Interviewer: A phenylalanine on a short strand, beside a stretch of helical surface, marks this site on the phage gp6-like head-tail connector protein. The binder is a nanobody.

The target sequence is: MEFATLDEVKHHLRYDDNDHDKILKIYLQTATLLVKNYITDEITNEMLPVLKTATLLMTGYFDDNRNSENGAEFGNFLPAPVRQILSPYRTPTI

The starting nanobody is: EVQLVESGGGLVQPGGSLRLSCTTSTSLLRAVIMGWYRQAPGKQRELVASIGTDGLTYYADSMKGRFTISRDNARNTVFLEMNNLTTEDTAVYYCNALVLLTGPRLRYYWGQGTQVTVSS

This is the structural model for those sequences.
């Protein structure tokens, strides 16, 4: 189950063509996996808009780093904006 | 702590083939995106190919049909098979991985690079 569609990813990232659909699908699937792994609460319908936003933000981070000389550096956690919007759905660990 | 080690680079004639390997020190099941980049002298590093955990692949337009990315999770290795090479493919090729660590933590790792030279 993915929290956003490819068309929504393309709109979010301002893609007008289909030339990048395969890499964007990789980003979408990866973003969905990471969002699912970060939250601890059972998914409810009320969460879906926030999960979509987090997923789209993650695809943006992946896309920004595709051609970067340095690559993305998230440190030990997801990017802070993504962690902040997901925090209500996570029970602290460790 | 995660290490990526590239191998398989070298000198090859135009029209030739090479197979690059990138071995990781962690399970590839935790490497959620793997890819190959290259950097030619005087140029910016560019993405060549990417592969996700479920085997979806992406290739930059100039590599389509000539290059194949694959992964072998049992050997923690990602491959780039390069065919019909031209002098424009001469570059240092880098392996890259986005790794999900415990905690959870997410971090990019780069290999040291391996030189591919296409010359008569």
């Amino acid at each position: 189950m993915e929290f956003a569609t490819l068309d929504e990813v393309k709109h979010h990232l301002r893609y007008d063509d289909n030339d990048h659909d395969k890499i964007l699908k990789i980003y979408l699937q990866t973003a969905t996996l990471l969002v699912k792994n970060y939250i601890t609460d059972e998914i409810t319908n009320e969460m879906l808009p926030v999960l979509k936003t987090a997923t789209l933000l993650m695809t943006g981070y992946f896309d920004d780093n595709r051609n970067s000389e340095n690559g993305a550096e998230f440190g030990n956690f997801l990017p802070a904006p993504v962690r902040q919007i997901l925090s209500p759905y996570r029970t602290p660990t460790i | 702590e995660v290490q990526l080690v590239e191998s398989g680079g070298g000198l090859v004639q135009p029209g030739g083939s090479l197979r690059l390997s990138c071995t990781t020190s962690t399970s590839l099941l935790r490497a959620v995106i793997m890819g190959w980049y290259r950097q030619a002298p005087g140029k910016q590093r560019e993405l060549v190919a990417s592969i996700g955990t479920d085997g979806l692949t992406y290739y930059a337009d100039s590599m389509k049909g000539r290059f194949t990315i694959s992964r072998d999770n049992a050997r923690n290795t990602v491959f780039l098979e390069m065919n019909n090479l031209t002098t424009e493919d001469t570059a240092v090729y880098y392996c890259n991985a986005l790794v999900l660590l415990t905690g959870p933590r997410l971090r990019y790792y780069w290999g040291q690079g391996t030189q591919v030279t296409v010359s008569s």

How do they meet?

Designer: The binder's CDR3 loop reaches that phenylalanine, target Phe74, while CDR1 and CDR2 lie along the helix bearing target Ile26 and Thr30. The framework touches target Arg66. Every structure and change in binding here is computed, with no measurement to confirm it.

Interviewer: The first trial mutates binder Leu56 to Phe. Which way does affinity move?

Designer: Downward, by prediction. This CDR2 leucine rests against target Lys25 and Ile26, and with phenylalanine the binder has no reliable placement. The ring may fit that surface less well, so leucine stays.

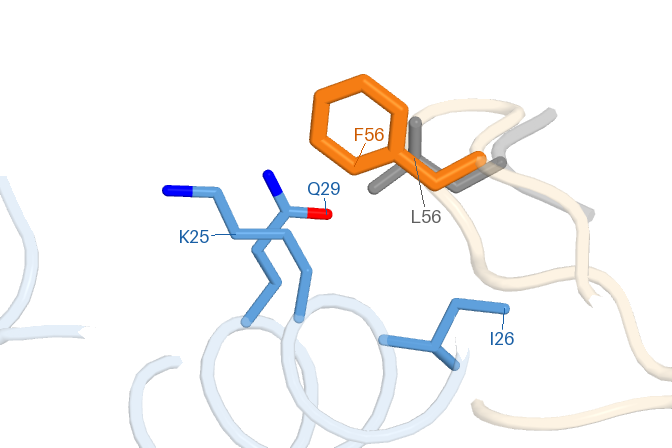
Binder Leu56 to Phe, with the old side chain gray, the new one orange, and target Lys25, Ile26 and Gln29 blue. In every panel, a dashed line is a polar contact in that particular model; the discussion ignores those that don't recur across predictions.

Interviewer: Does Gly52 to Ala make a better binder?

Designer: No, a poorer one is predicted. Gly52 in CDR2 only grazes target Ile26, and alanine leaves the binding geometry uncertain. There may be no room for a methyl group, or the loop may need glycine's flexibility.

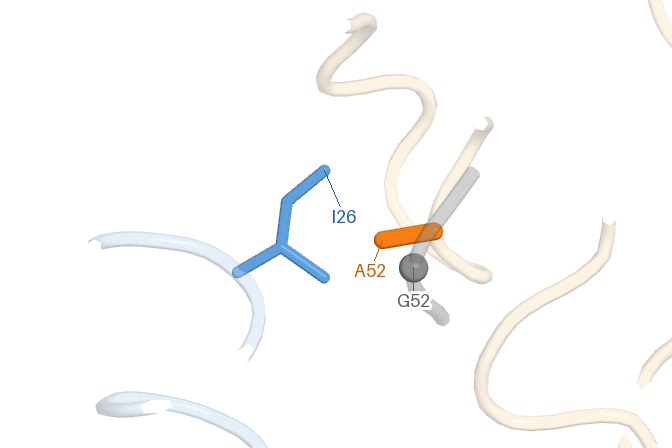
Binder Gly52 to Ala, beside target Ile26.

Interviewer: Does Val32 to Leu strengthen the binder's hold?

Designer: Yes, modelled binding strengthens, and this becomes the working design. At this CDR1 position valine touches target Thr30 and Leu33, whereas leucine touches Thr30 and Leu34. Its longer reach seems to suit that hydrophobic patch, even though binder Tyr37 loses a hydrogen bond to the backbone of target Arg66.

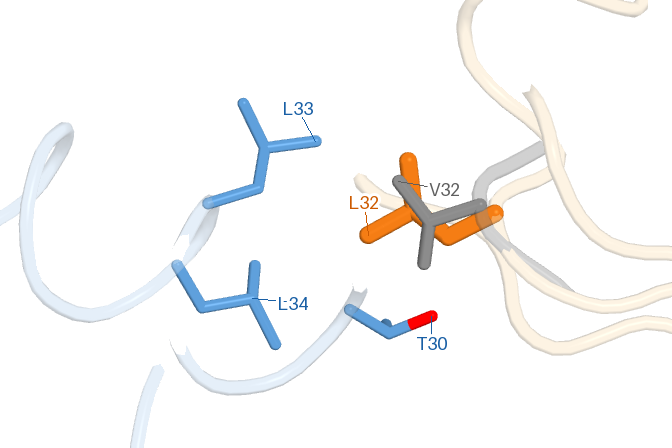
Binder Val32 to Leu, with target Thr30, Leu33 and Leu34.

Interviewer: Next door, where does binder Ile33 to Leu send affinity?

Designer: Sharply down, in the prediction. Isoleucine nestles among target Ile26, Tyr27 and Thr30, and the leucine variant finds no dependable fit. These side chains are isomers, so shape probably matters here as well as hydrophobicity.

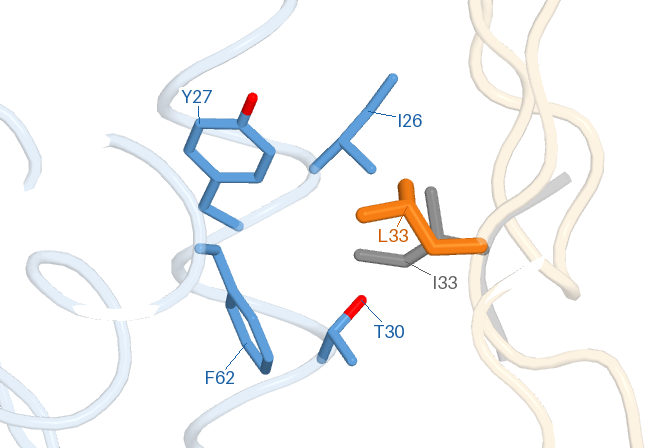
Binder Ile33 to Leu, with target Ile26, Tyr27, Thr30 and Phe62.

Interviewer: Is the binder better with Ser50 to Glu?

Designer: No, it is expected to bind less well. This CDR2 serine skims target Ile23 and Ile26, and glutamate merely adds a faint touch on Tyr27. Bringing a charge to a largely nonpolar surface without a partner is a plausible cost.

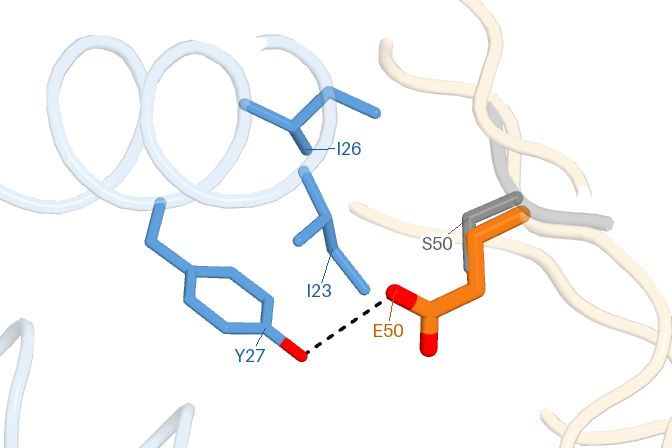
Binder Ser50 to Glu, near target Ile23, Ile26 and Tyr27.

Interviewer: Does Tyr108 to Arg in CDR3 tighten the grip?

Designer: No, computed binding is much weaker. The tyrosine lies against target Asn65, Gly71, Ala72 and Phe74, and with arginine no convincing complex emerges. In this design, a flexible charged chain apparently cannot replace the broad ring.

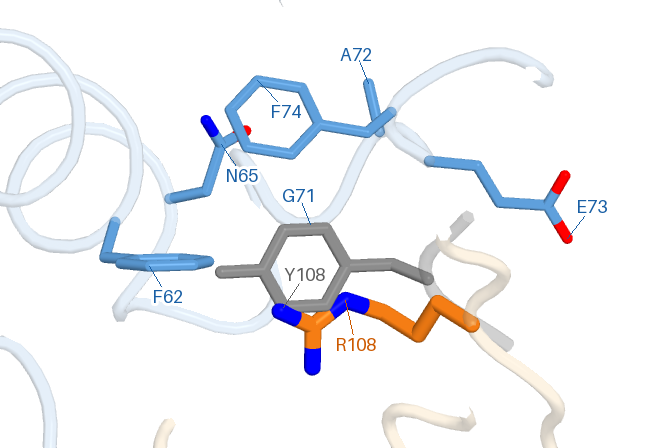
Binder Tyr108 to Arg, with target Asn65, Gly71, Ala72 and Phe74.

Interviewer: How does affinity shift with binder Tyr58 to Ile and Leu100 to Ile together?

Designer: It is predicted to fall steeply. In the working design, Tyr58 meets target Lys22 and Ile23, and Leu100 meets target Phe77. The double mutant cannot be placed with confidence, and neither mutation can be blamed alone.

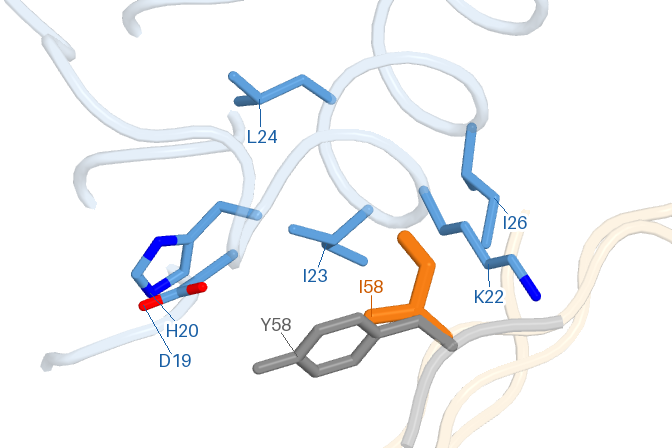
Binder Tyr58 to Ile, laid onto the earlier design's pose near target Lys22, Ile23 and Ile26.

Interviewer: Is the Leu28 to Phe version a better binder than the working design?

Designer: Yes, it is predicted to be better, and the mutation is carried forward. Neither residue at this CDR1 position keeps a steady contact with the target, so the contacts do not explain the gain.

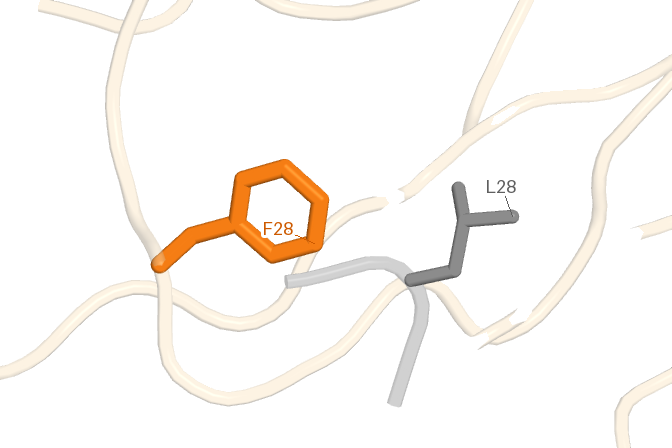
Binder Leu28 to Phe, with the old binder laid onto the new pose and no target residue close enough to draw.

Interviewer: Do binder Leu32 to Ala and Leu100 to Ile strengthen binding?

Designer: No, modelled binding weakens greatly. Alanine loses target Leu34 and scarcely reaches Thr30, while position 100 moves from target Phe77 to Leu33, Leu34 and Asn37. The backbone hydrogen bond of binder Leu106 also switches from target Phe74 to Asn76. Either the lost packing or the shifted CDR3 could be responsible.

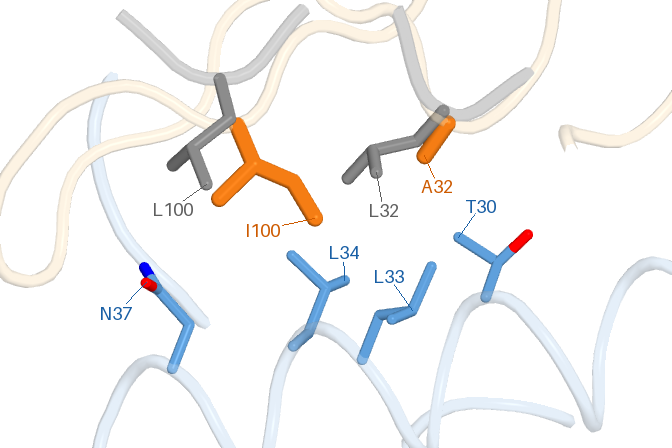
Binder Leu32 to Ala and Leu100 to Ile, with the old binder laid onto the new pose by target Thr30, Leu33, Leu34 and Asn37.

Interviewer: Which direction does binder Leu56 to Gln take affinity?

Designer: Downward, as computed. Glutamine keeps the contact with target Ile26 but loses Lys25. Leucine probably covers the hydrocarbon part of that lysine better than a polar amide does.

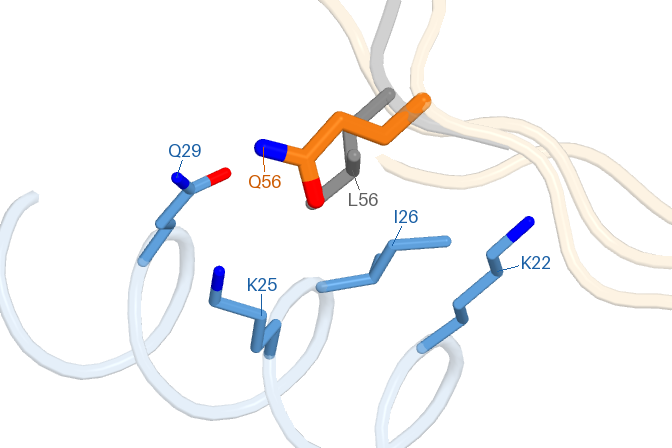
Binder Leu56 to Gln, with target Lys22, Lys25, Ile26 and Gln29.

Interviewer: Does Leu106 to Met give a better binder?

Designer: No, the two are predicted to be on par, so leucine stays. Methionine keeps target Leu34 and Phe74 and adds Leu78, but its backbone bonds to target Asn76 instead of Phe74. Binder Tyr108 also loses its backbone bond to target Ala72. The gains and losses may cancel.

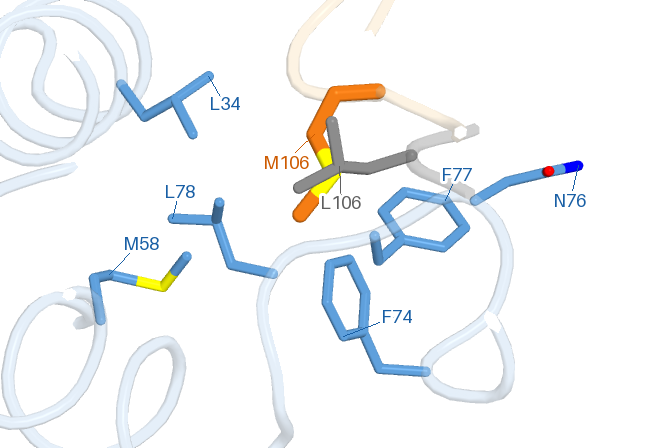
Binder Leu106 to Met, with target Leu34, Phe74, Asn76 and Leu78.

Interviewer: Do binder Leu106 to Ile and Tyr108 to Arg together firm up the hold?

Designer: No, predicted binding stays roughly level, and neither is kept. Ile106 retains target Leu34 and Phe74, adds Phe77, and pairs its backbone with Asn76. Arg108 trades the tyrosine's contacts for a salt bridge to target Glu73. The rearranged loop may be what accommodates arginine here.

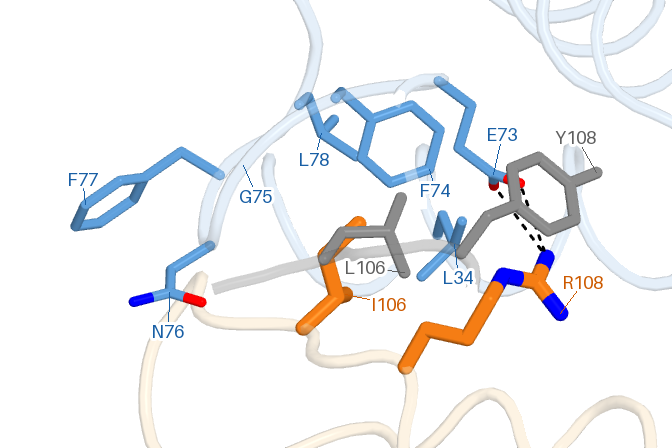
Binder Leu106 to Ile and Tyr108 to Arg, with target Leu34, Glu73, Phe74, Asn76 and Phe77.

Interviewer: What does binder Leu32 to Ile do to affinity?

Designer: A large drop is expected. Leucine sits against target Thr30 and Leu34, whereas isoleucine yields no trustworthy arrangement. Like the original valine, isoleucine branches close to the backbone, which suggests this spot prefers a branch farther out.

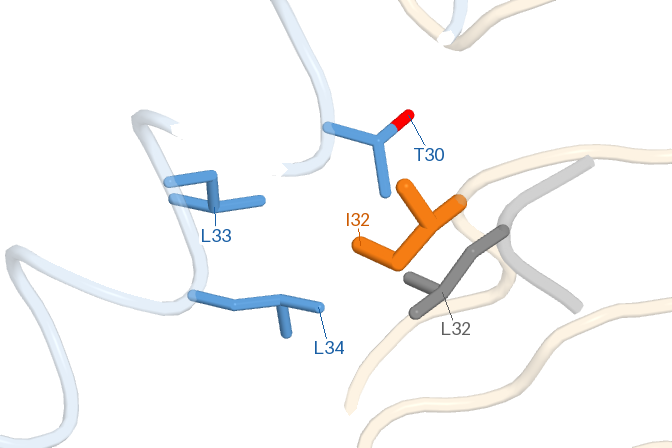
Binder Leu32 to Ile, with target Thr30, Leu33 and Leu34.

Interviewer: Is the current working design a better binder with Tyr108 to Arg alone?

Designer: No, it is predicted to be far poorer. Tyrosine contacts target Phe62, Asn65 and Phe74 and hydrogen-bonds to the backbones of Phe62 and Ala72, while the arginine variant has no settled position. The earlier tolerance of arginine therefore appears to depend on binder Ile106.

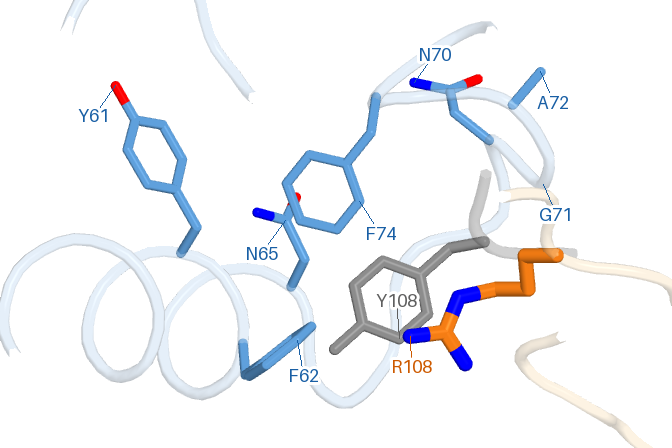
Binder Tyr108 to Arg, with target Phe62, Asn65, Ala72 and Phe74.

Interviewer: Do binder Tyr58 to Ser and Leu101 to Asp strengthen the interaction?

Designer: Yes, by a large predicted margin, and both enter the working design. Serine still touches target Lys22 and Ile23, and position 101 has no lasting target contact before or after. Binder Leu106 gains a backbone bond with target Gly75, while binder Arg45 and Arg105 reach target Glu69 and Glu73, respectively. A smaller residue at 58 or a more polar CDR3 might help the binder settle, but the credit cannot be divided.

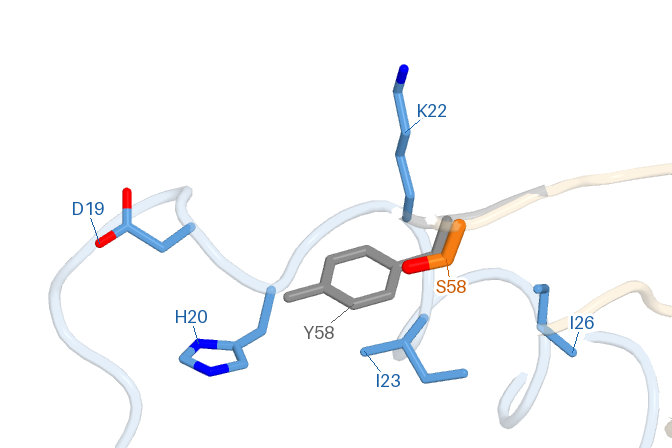
Binder Tyr58 to Ser, near target Lys22, Ile23 and Ile26.

Interviewer: Which way does affinity go with binder Ile33 to Gln?

Designer: Far down, according to the prediction. Isoleucine's fit against target Ile26, Tyr27 and Thr30 gives way to an uncertain complex. With leucine also failing, this patch seems to need both isoleucine's shape and its nonpolar surface.

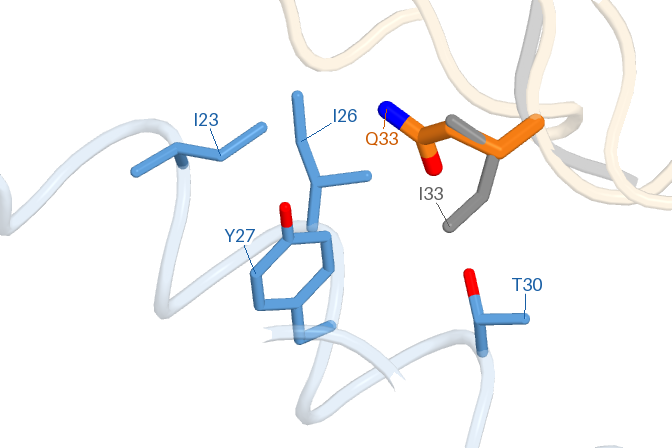
Binder Ile33 to Gln, laid onto the earlier design's pose by target Ile26, Tyr27 and Thr30.

Interviewer: Does Asn96 to Gln make a better binder?

Designer: Yes, computed binding improves, and the mutation is kept. At the base of CDR3, asparagine makes no consistent target contact, but glutamine hydrogen-bonds to the backbone of target Arg66, probably thanks to its extra methylene. The framework adjusts too: binder Tyr37 and Leu47 release Arg66, and binder Arg45 gains hydrogen bonds to target Asn67. The improvement comes despite binder Asp61 nearing the like charge of target Asp19.

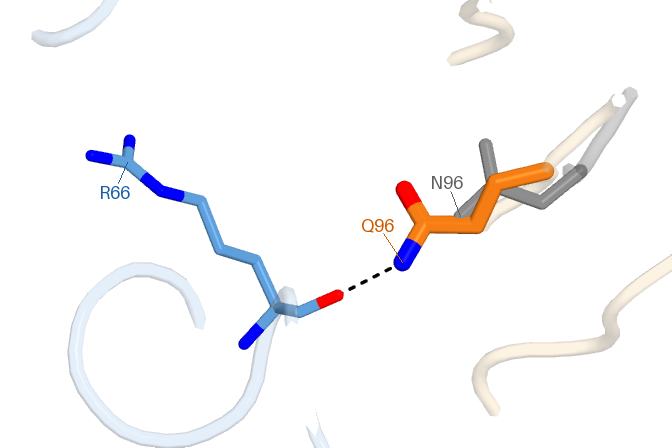
Binder Asn96 to Gln, beside target Arg66.

Interviewer: Do binder Leu56 to Trp and Ser58 to Arg improve the grip?

Designer: No, modelled binding is much weaker. Leu56 covers target Lys25 and Ile26, and Ser58 tucks against target Lys22 and Ile23, hydrogen-bonding to the latter's backbone. The variant has no credible docking. Crowding against the helix is plausible, though either mutation could cause it.

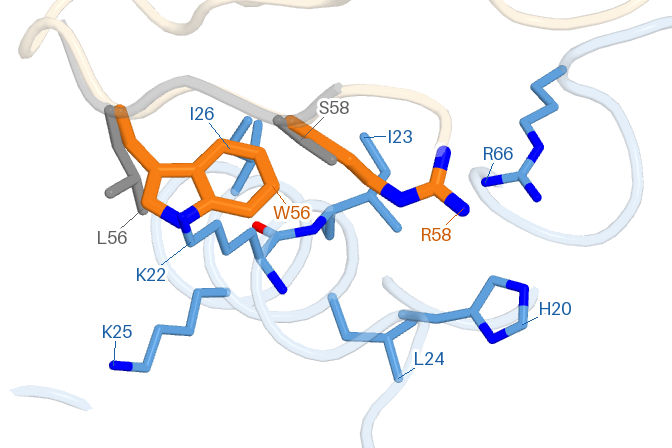
Binder Leu56 to Trp and Ser58 to Arg, laid onto the earlier design's pose by target Lys22, Ile23, Lys25 and Ile26.

Interviewer: Does binder Pro104 to Gly move affinity up or down?

Designer: Neither, by prediction, so proline stays. Glycine keeps the backbone hydrogen bond with target Phe77 but loses the packing against it, and binder Trp110 loses touch with target Asn70. Those contacts seem to contribute little.

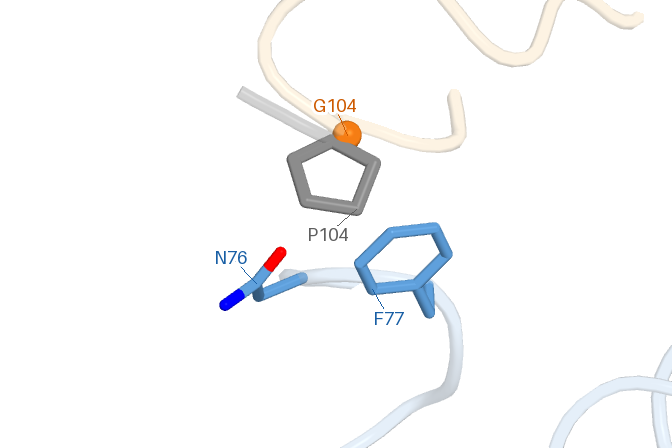
Binder Pro104 to Gly, with target Asn76 and Phe77.

Interviewer: Which design comes out best overall?

Designer: The one carrying Leu28 to Phe, Val32 to Leu, Tyr58 to Ser, Asn96 to Gln and Leu101 to Asp. It is predicted to bind far better than the start, and its interface is modelled with confidence.

Its sequence is: EVQLVESGGGLVQPGGSLRLSCTTSTSFLRALIMGWYRQAPGKQRELVASIGTDGLTSYADSMKGRFTISRDNARNTVFLEMNNLTTEDTAVYYCQALVLDTGPRLRYYWGQGTQVTVSS

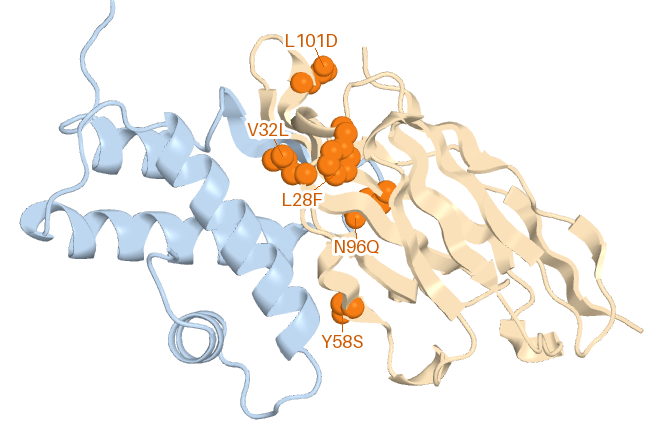
The whole final complex, with the target pale blue, the binder pale orange, and side chains that differ from the start as orange spheres.

Interviewer: What does this target want from a binder?

Designer: Along the target helix from Lys22 to Leu34, the predictions favor precisely shaped aliphatic side chains: binder Leu32, Ile33 and Leu56. They also favor small neighbors, namely Ser50, Gly52 and Ser58, although Ser58 is supported only together with Asp101. Binder Phe28 helps without steady contact.

Around target Phe74, they favor a CDR3 that pairs backbone to backbone with the strand, with a hydrophobic residue such as leucine at 106 and tyrosine at 108. The target's Arg66 and Asn67 suit hydrogen-bonding partners with enough reach, here binder Gln96 and Arg45.

In the binder, the predictions argue against swapping leucine and isoleucine at 32 or 33, glutamate at 50, an aromatic ring or an amide at 56, and arginine at 108 on its own.